Researcher: What is the target, and where does the binder sit?

Modeller: It is GrpE from Alphaproteobacteria, possibly just one domain. A nanobody is modelled against a site spanning helices, strands and loops. The structures and outcomes here are computed predictions, plausible but untested by experiment.

Researcher: The target sequence is MIGCSMSKNKDDELGDIDIEINVDKEDVNEEQPDILQLTNLAKKIEEQEGIISGLKNEKLVARADAVNANKRADKRIADSTRYANTNICKSLLDVSDNLKRAIISIPDEFIDHEVVKKLVTGVQMTSKELTNVLEVNGVKKIKSLHEKFDPNIHQAIQKVDTEEYEPGIVIEVIQDGFMIFDRLLRPAMVTVSQKPSKE

The starting nanobody, numbered sequentially along its chain, is QVQLVESGGGLVQAEGSLRLSCLVSGDTDSFNNVGWYRQAPGKQREFVARIEALGITKYADSVRGRFTISKDNSKKTLYLQMGSLQPEDTAVYYCRLIEYGWYWGQGTQVTVSS

This is the structural model for those sequences.
Amino acid sequence: MIGCSMSKNKDDELGDIDIEINVDKEDVNEEQPDILQLTNLAKKIEEQEGIISGLKNEKLVARADAVNANKRADKRIADSTRYANTNICKSLLDVSDNLKRAIISIPDEFIDHEVVKKLVTGVQMTSKELTNVLEVNGVKKIKSLHEKFDPNIHQAIQKVDTEEYEPGIVIEVIQDGFMIFDRLLRPAMVTVSQKPSKE
Amino acid sequence: QVQLVESGGGLVQAEGSLRLSCLVSGDTDSFNNVGWYRQAPGKQREFVARIEALGITKYADSVRGRFTISKDNSKKTLYLQMGSLQPEDTAVYYCRLIEYGWYWGQGTQVTVSS
């Protein structure tokens, strides 16, 4: 049997012990000294096996904890990467709204003014490019017009009596709402149909 | 692509009335800011009436009280009810989808005889 070295490497060593007992002096029952040494060695082996078993259990728990920590970290990294641009995209929605408002705000006296037409075309191209940038970052417009009102994605700012629609239908989108992937970035501000009151 | 088709023009006597229609077809996700404009022979195109978001209407002073703008969102149709027509209302009438650039229809002729 190979001699025991308890832990040159803590992870996977079992030690053997060779003991030679010298009995050159008058024999005082070699069995008694041999039995006592064998009993002490047996207790030591049993104690070391208990320590090894405990260390193996601690190793298994530590490995499980590390695997679980890595899984949590991977999920956090994936979420952080996926939504990293949320705040800048949300701020850019106001820029997008203002570009659209600028076109609407042009006074009617400039309706056929050639320089103004060129400026409007440039503003529209800029607005389209901003929309494309938002889409590349996972920002998509909420389809709201003619859909059922949903308080999770819409904000009703006006209700209008009408018989053209069933009650609770979005009939006008005042400000576009947006999702970033599967999260709400901004609710759509809408006008909702309601049943006409009896007059 | 977006198309605008005006209709309802014609010849009418002074003090008469007409109702213009404008059908919007194609891929548009907004019908909030729409209007009517007109161009008389030899003149620049001028504003007549428009509907803005939240149903706000605006009229040129020359037509206030005589013309009524309205729309049907479900049919994507814009209307102009013209009453008490005068010879100076003679023009080609155009509808416009303001929010998506300067889309014009081909116009419909309105002629008011004295």

Imagine it differing only by L54N+G101V. How would affinity compare?

Modeller: Predicted affinity is much lower. Binder L54 lies against target Q158 and I174, while binder G101 grazes target Q124. The variant has no reliable pose, so contacts cannot explain the loss. The parent sequence, our best so far, changes only when a round improves on it.

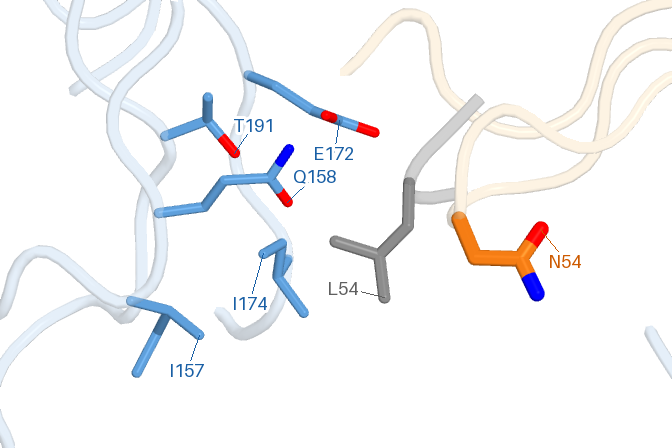
L54N beside target Q158, E172 and I174, with the old side chain gray, the new orange and target residues blue. Throughout, dashed lines are the polar contacts of just the one model drawn; some don't hold up in repeat predictions, and the text doesn't count them.

Researcher: Tighter or looser after A53T?

Modeller: Neither, the prediction says. In CDR2, alanine skims target E172 and I174. Threonine rests against I174 without evident benefit.

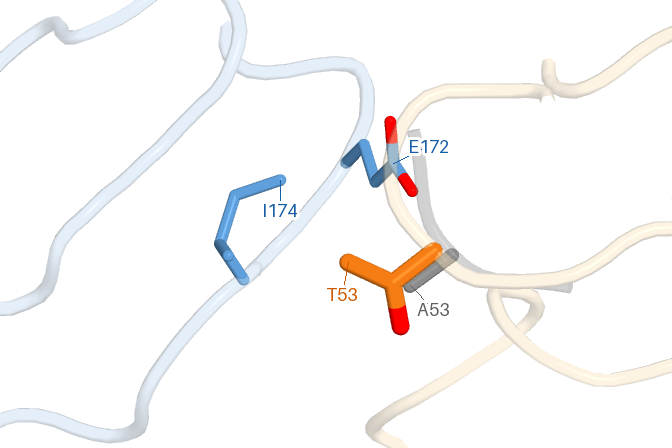
A53T beside target E172 and I174.

Researcher: So if I introduce D29E+N32I+G101L, does binding go down?

Modeller: Yes, predicted binding drops. Binder position 29 trades a salt bridge with target K141 for a like charge near target D176. I32 contacts target V173 and I174 but loses asparagine's hydrogen bond to the V173 backbone. L101 reaches target I111 and V120. The polar losses may outweigh the added packing.

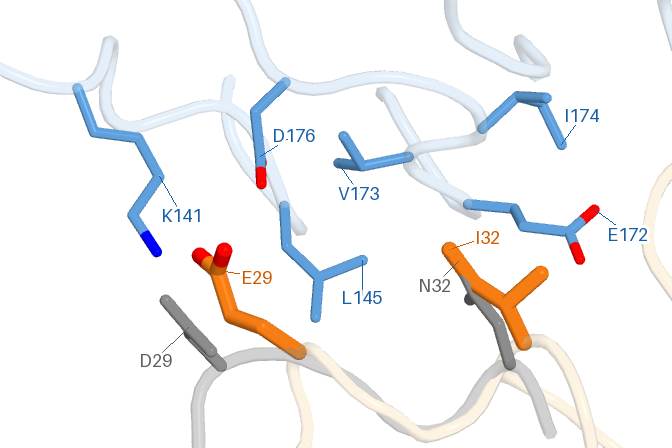
D29E+N32I beside target K141, V173, I174 and D176.

Researcher: How would affinity compare with G55S+I98P?

Modeller: It is predicted to be comparable. Binder position 55 gives up a faint contact with target E172, and position 98 goes from brushing target I103 and I104 to brushing I103 and Q124. Elsewhere, binder W104 gains a hydrogen bond to target D112, while binder E99 leaves target I104.

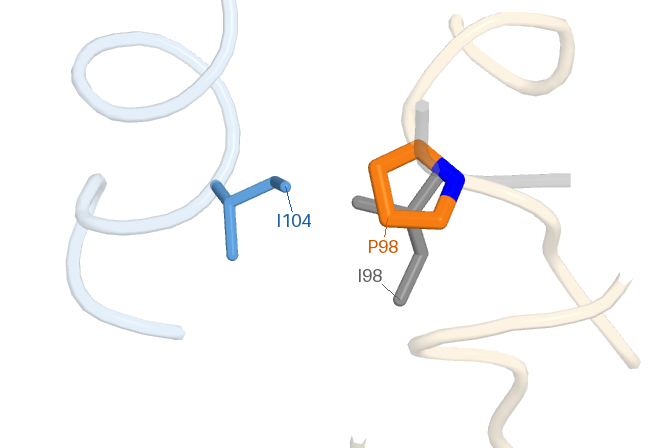
I98P beside target I104.

Researcher: Tighter or looser after D29F+E99L?

Modeller: Much looser, as modelled. Binder D29's salt bridge with target K141 and binder E99's packing against target I104 both go. Phenylalanine and leucine only graze target L145 and K100, respectively, so they probably bury too little surface to compensate.

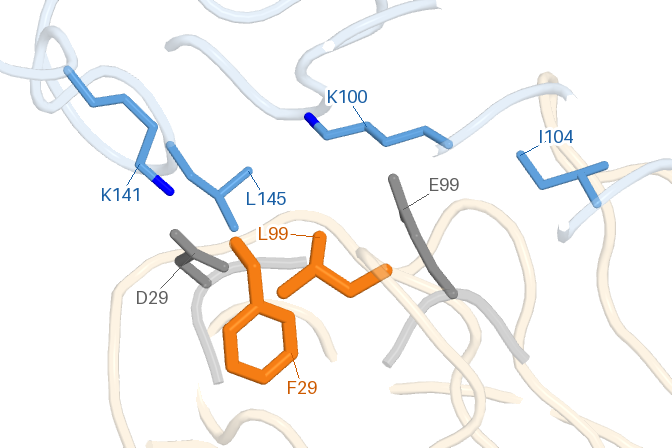
D29F+E99L beside target K100, I104, K141 and L145.

Researcher: If I introduce D29P+I98F+Y100S, does binding go down?

Modeller: No, it is expected to hold steady. Proline loses the bridge to target K141, F98 settles against target I104, and binder position 100 trades a backbone hydrogen bond with target Q124 for contact with target K100. Binder R96 also pairs with target D108, so gains may offset losses.

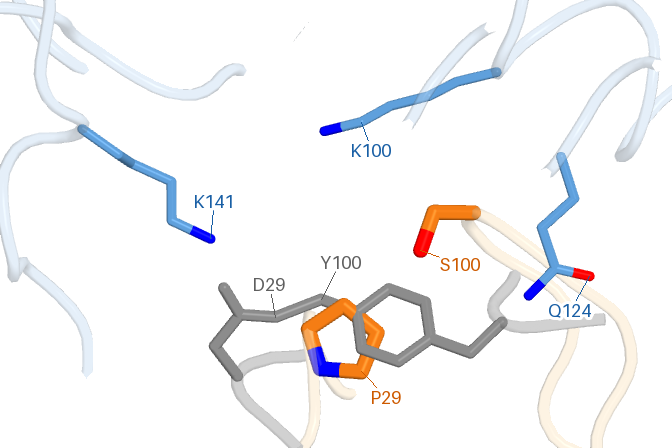
D29P+Y100S beside target K100, Q124 and K141.

Researcher: Imagine the parent sequence with Y100I+W102I. How does affinity compare?

Modeller: Roughly unchanged in the prediction. I100 leans on target K100 and Q124 without the backbone hydrogen bond. Binder W102 covers target I106, I111, V116, K117 and V120. Isoleucine keeps I111 and V120 and adds target I103, suggesting a smaller hydrophobic side chain can serve.

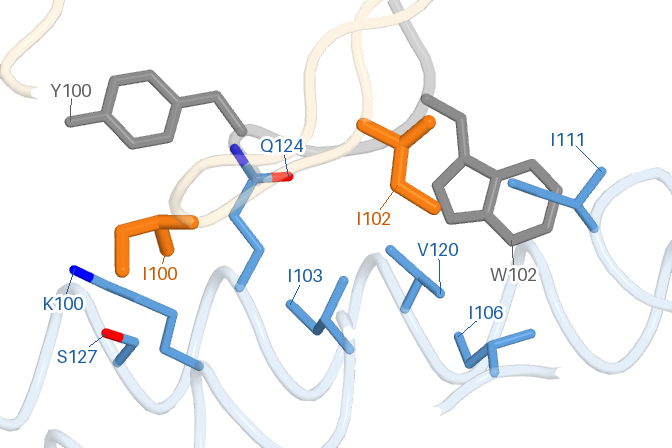
Y100I+W102I beside target K100, I103, I111, V120 and Q124.

Researcher: Tighter or looser after G101F?

Modeller: Looser, by prediction. The ring presses on target Q124, which glycine hardly reaches. Binder E99 loses target I104, and binder W102 exchanges target K117 for I103. The bulk may displace CDR3.

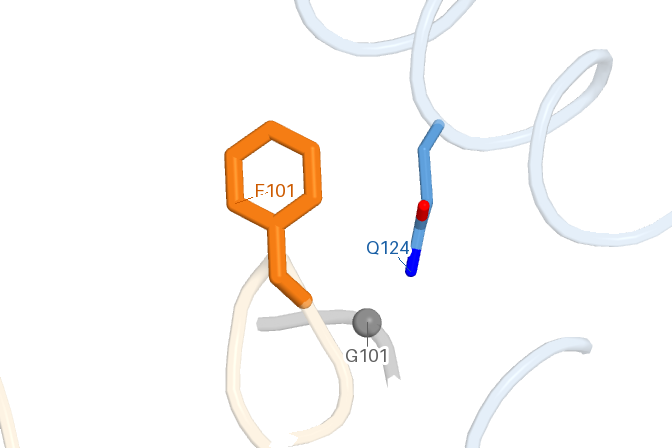
G101F beside target Q124.

Researcher: Does binding go down with D29R+G101L?

Modeller: Yes, predicted binding falls sharply, with no dependable pose. Arginine replaces the acid paired with target K141 and might repel that lysine, while leucine adds bulk near target Q124. This round cannot separate the swaps.

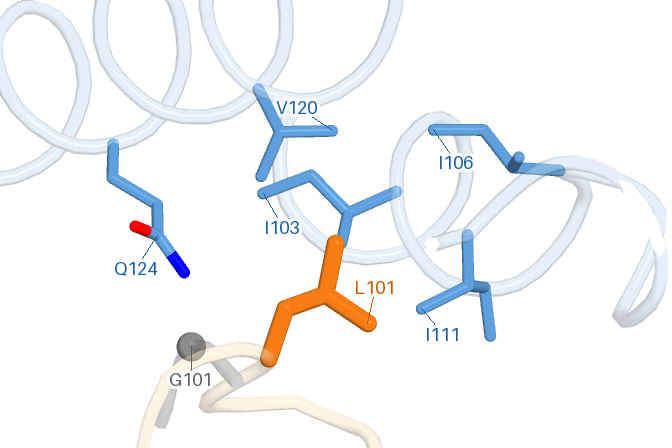
G101L beside target I111, V120 and Q124.

Researcher: How would a version with L54R+G55S compare?

Modeller: It has higher predicted affinity and becomes the parent sequence. R54 keeps the backbone hydrogen bond to target E172 but loses leucine's packing on target Q158 and I174. S55, like glycine, only skims E172. Binder I98 gains target I103, binder Y100 gains target K100 and S127, and binder D72 no longer sits near the like charge of target E164. Those distant shifts may contribute.

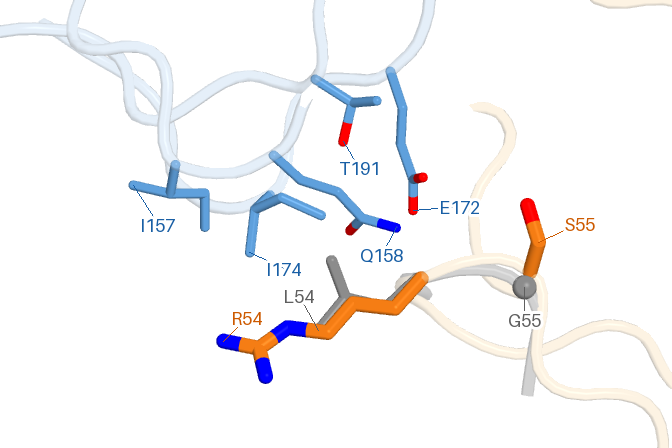
L54R+G55S beside target Q158, E172 and I174.

Researcher: Tighter or looser after G101T?

Modeller: Neither, as computed. Threonine makes firmer contact with target Q124 than glycine does, but binder Y103 loses its hydrogen bond to that glutamine, perhaps an even trade.

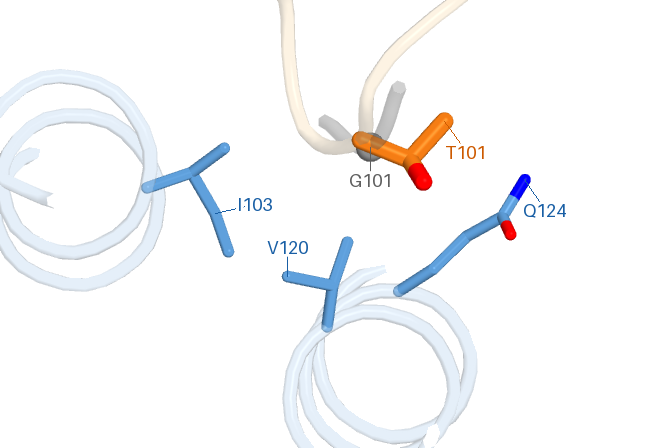
G101T beside target I103, V120 and Q124.

Researcher: If I introduce R96D+E99W+Y103F, does binding go down?

Modeller: Yes, it is predicted to drop steeply, and no pose is trustworthy. Binder R96 pairs with target D108, which aspartate could repel. Phenylalanine lacks the hydroxyl for bonding to target Q124, and tryptophan adds bulk where binder E99 lightly meets target K100 and K141. Any of these could matter.

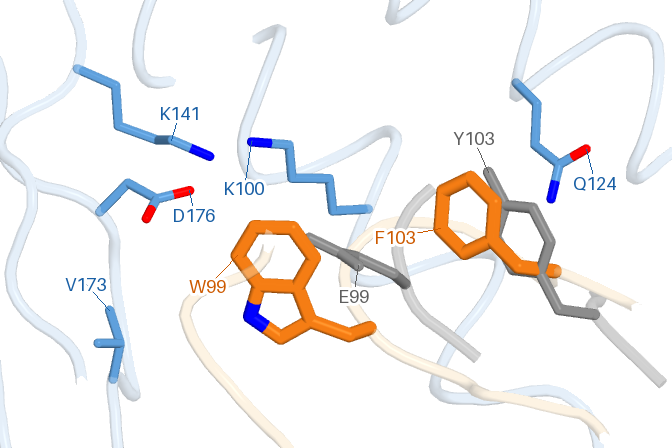
E99W+Y103F beside target K100, Q124 and K141.

Researcher: Imagine only A53K. How would affinity compare?

Modeller: Predicted affinity is comparable. Alanine scarcely meets target E172, while lysine hydrogen-bonds to the backbone of target I174. Restraining a flexible side chain may cancel that gain.

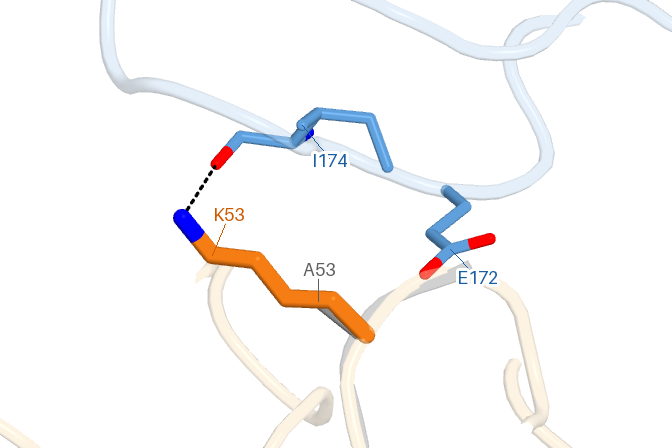
A53K beside target E172 and I174.

Researcher: Tighter or looser after Y100N?

Modeller: Tighter in the prediction, so the swap joins the parent sequence. Tyrosine lies against target K100 and S127, whereas asparagine only brushes target I103, Q124 and S127. Contacts are lost elsewhere too, so they do not explain the gain.

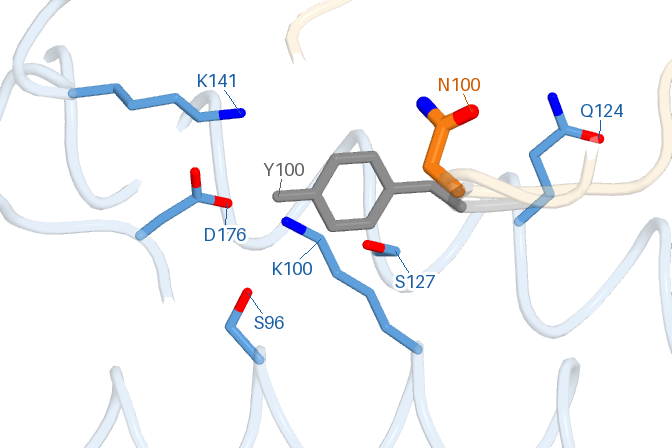
Y100N beside target K100, Q124 and S127.

Researcher: So if I introduce N33H+V34I+R54F, does binding go down?

Modeller: No, predicted binding goes up, and all three carry forward. H33 keeps asparagine's contact with target I104, and binder position 34 still makes no lasting contact. F54 retains the backbone bond to target E172 and adds packing on target I157 and I174, a hydrophobic surface that plausibly suits its ring. Binder D29 also shifts from target K141 to K143 and S144. No swap can take sole credit.

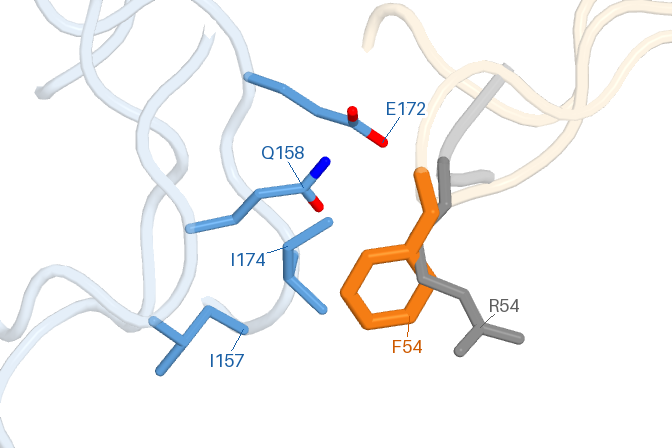
R54F beside target I157, E172 and I174.

Researcher: How would affinity compare with just I98T?

Modeller: It is predicted to be much lower. Binder I98 nestles against target I103 and I104, while the smaller, polar threonine hardly reaches I104. Binder D29 also loses packing on target K143, S144 and L145. Hydrophobic contact seems important here, although proline is tolerated alongside G55S in the starting sequence, where position 98 is only loosely engaged.

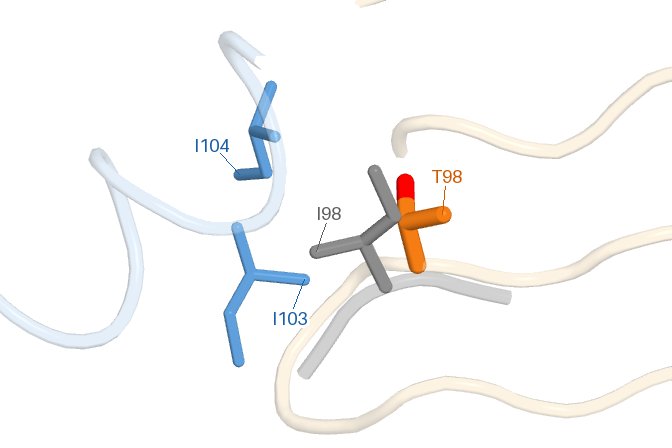
I98T beside target I103 and I104.

Researcher: Which design is best overall?

Modeller: The one carrying N33H+V34I+L54F+G55S+Y100N, predicted to bind far better than the start, with a confidently modelled interface: QVQLVESGGGLVQAEGSLRLSCLVSGDTDSFNHIGWYRQAPGKQREFVARIEAFSITKYADSVRGRFTISKDNSKKTLYLQMGSLQPEDTAVYYCRLIENGWYWGQGTQVTVSS

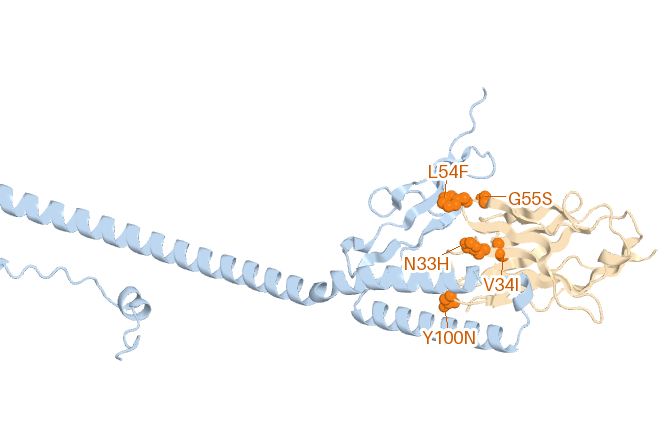
The final complex, with the target pale blue, the binder pale orange and side chains differing from the start as orange spheres.

Researcher: What does this target want from a binder?

Modeller: The predictions favor hydrophobic side chains on both strands and helices: binder F54 against target I174 and the loop residue I157, binder I98 against target I103 and I104, and tryptophan or perhaps isoleucine at binder position 102 against target I111 and V120.

Polar contacts surround them. Binder R50 and R45, never varied, pair with target D108 and D112. Binder E99 pairs with target K141, while binder D29 and N32 hydrogen-bond to the target backbone. At binder position 100, asparagine is favored over tyrosine.

On the binder, the predictions argue against threonine at 98 and a bulky ring at 101. Less certainly, since those swaps come in combinations, they discourage reversing the charge at 29 or 96 and making 99 hydrophobic. Extra contact alone, as at 53, need not improve predicted binding.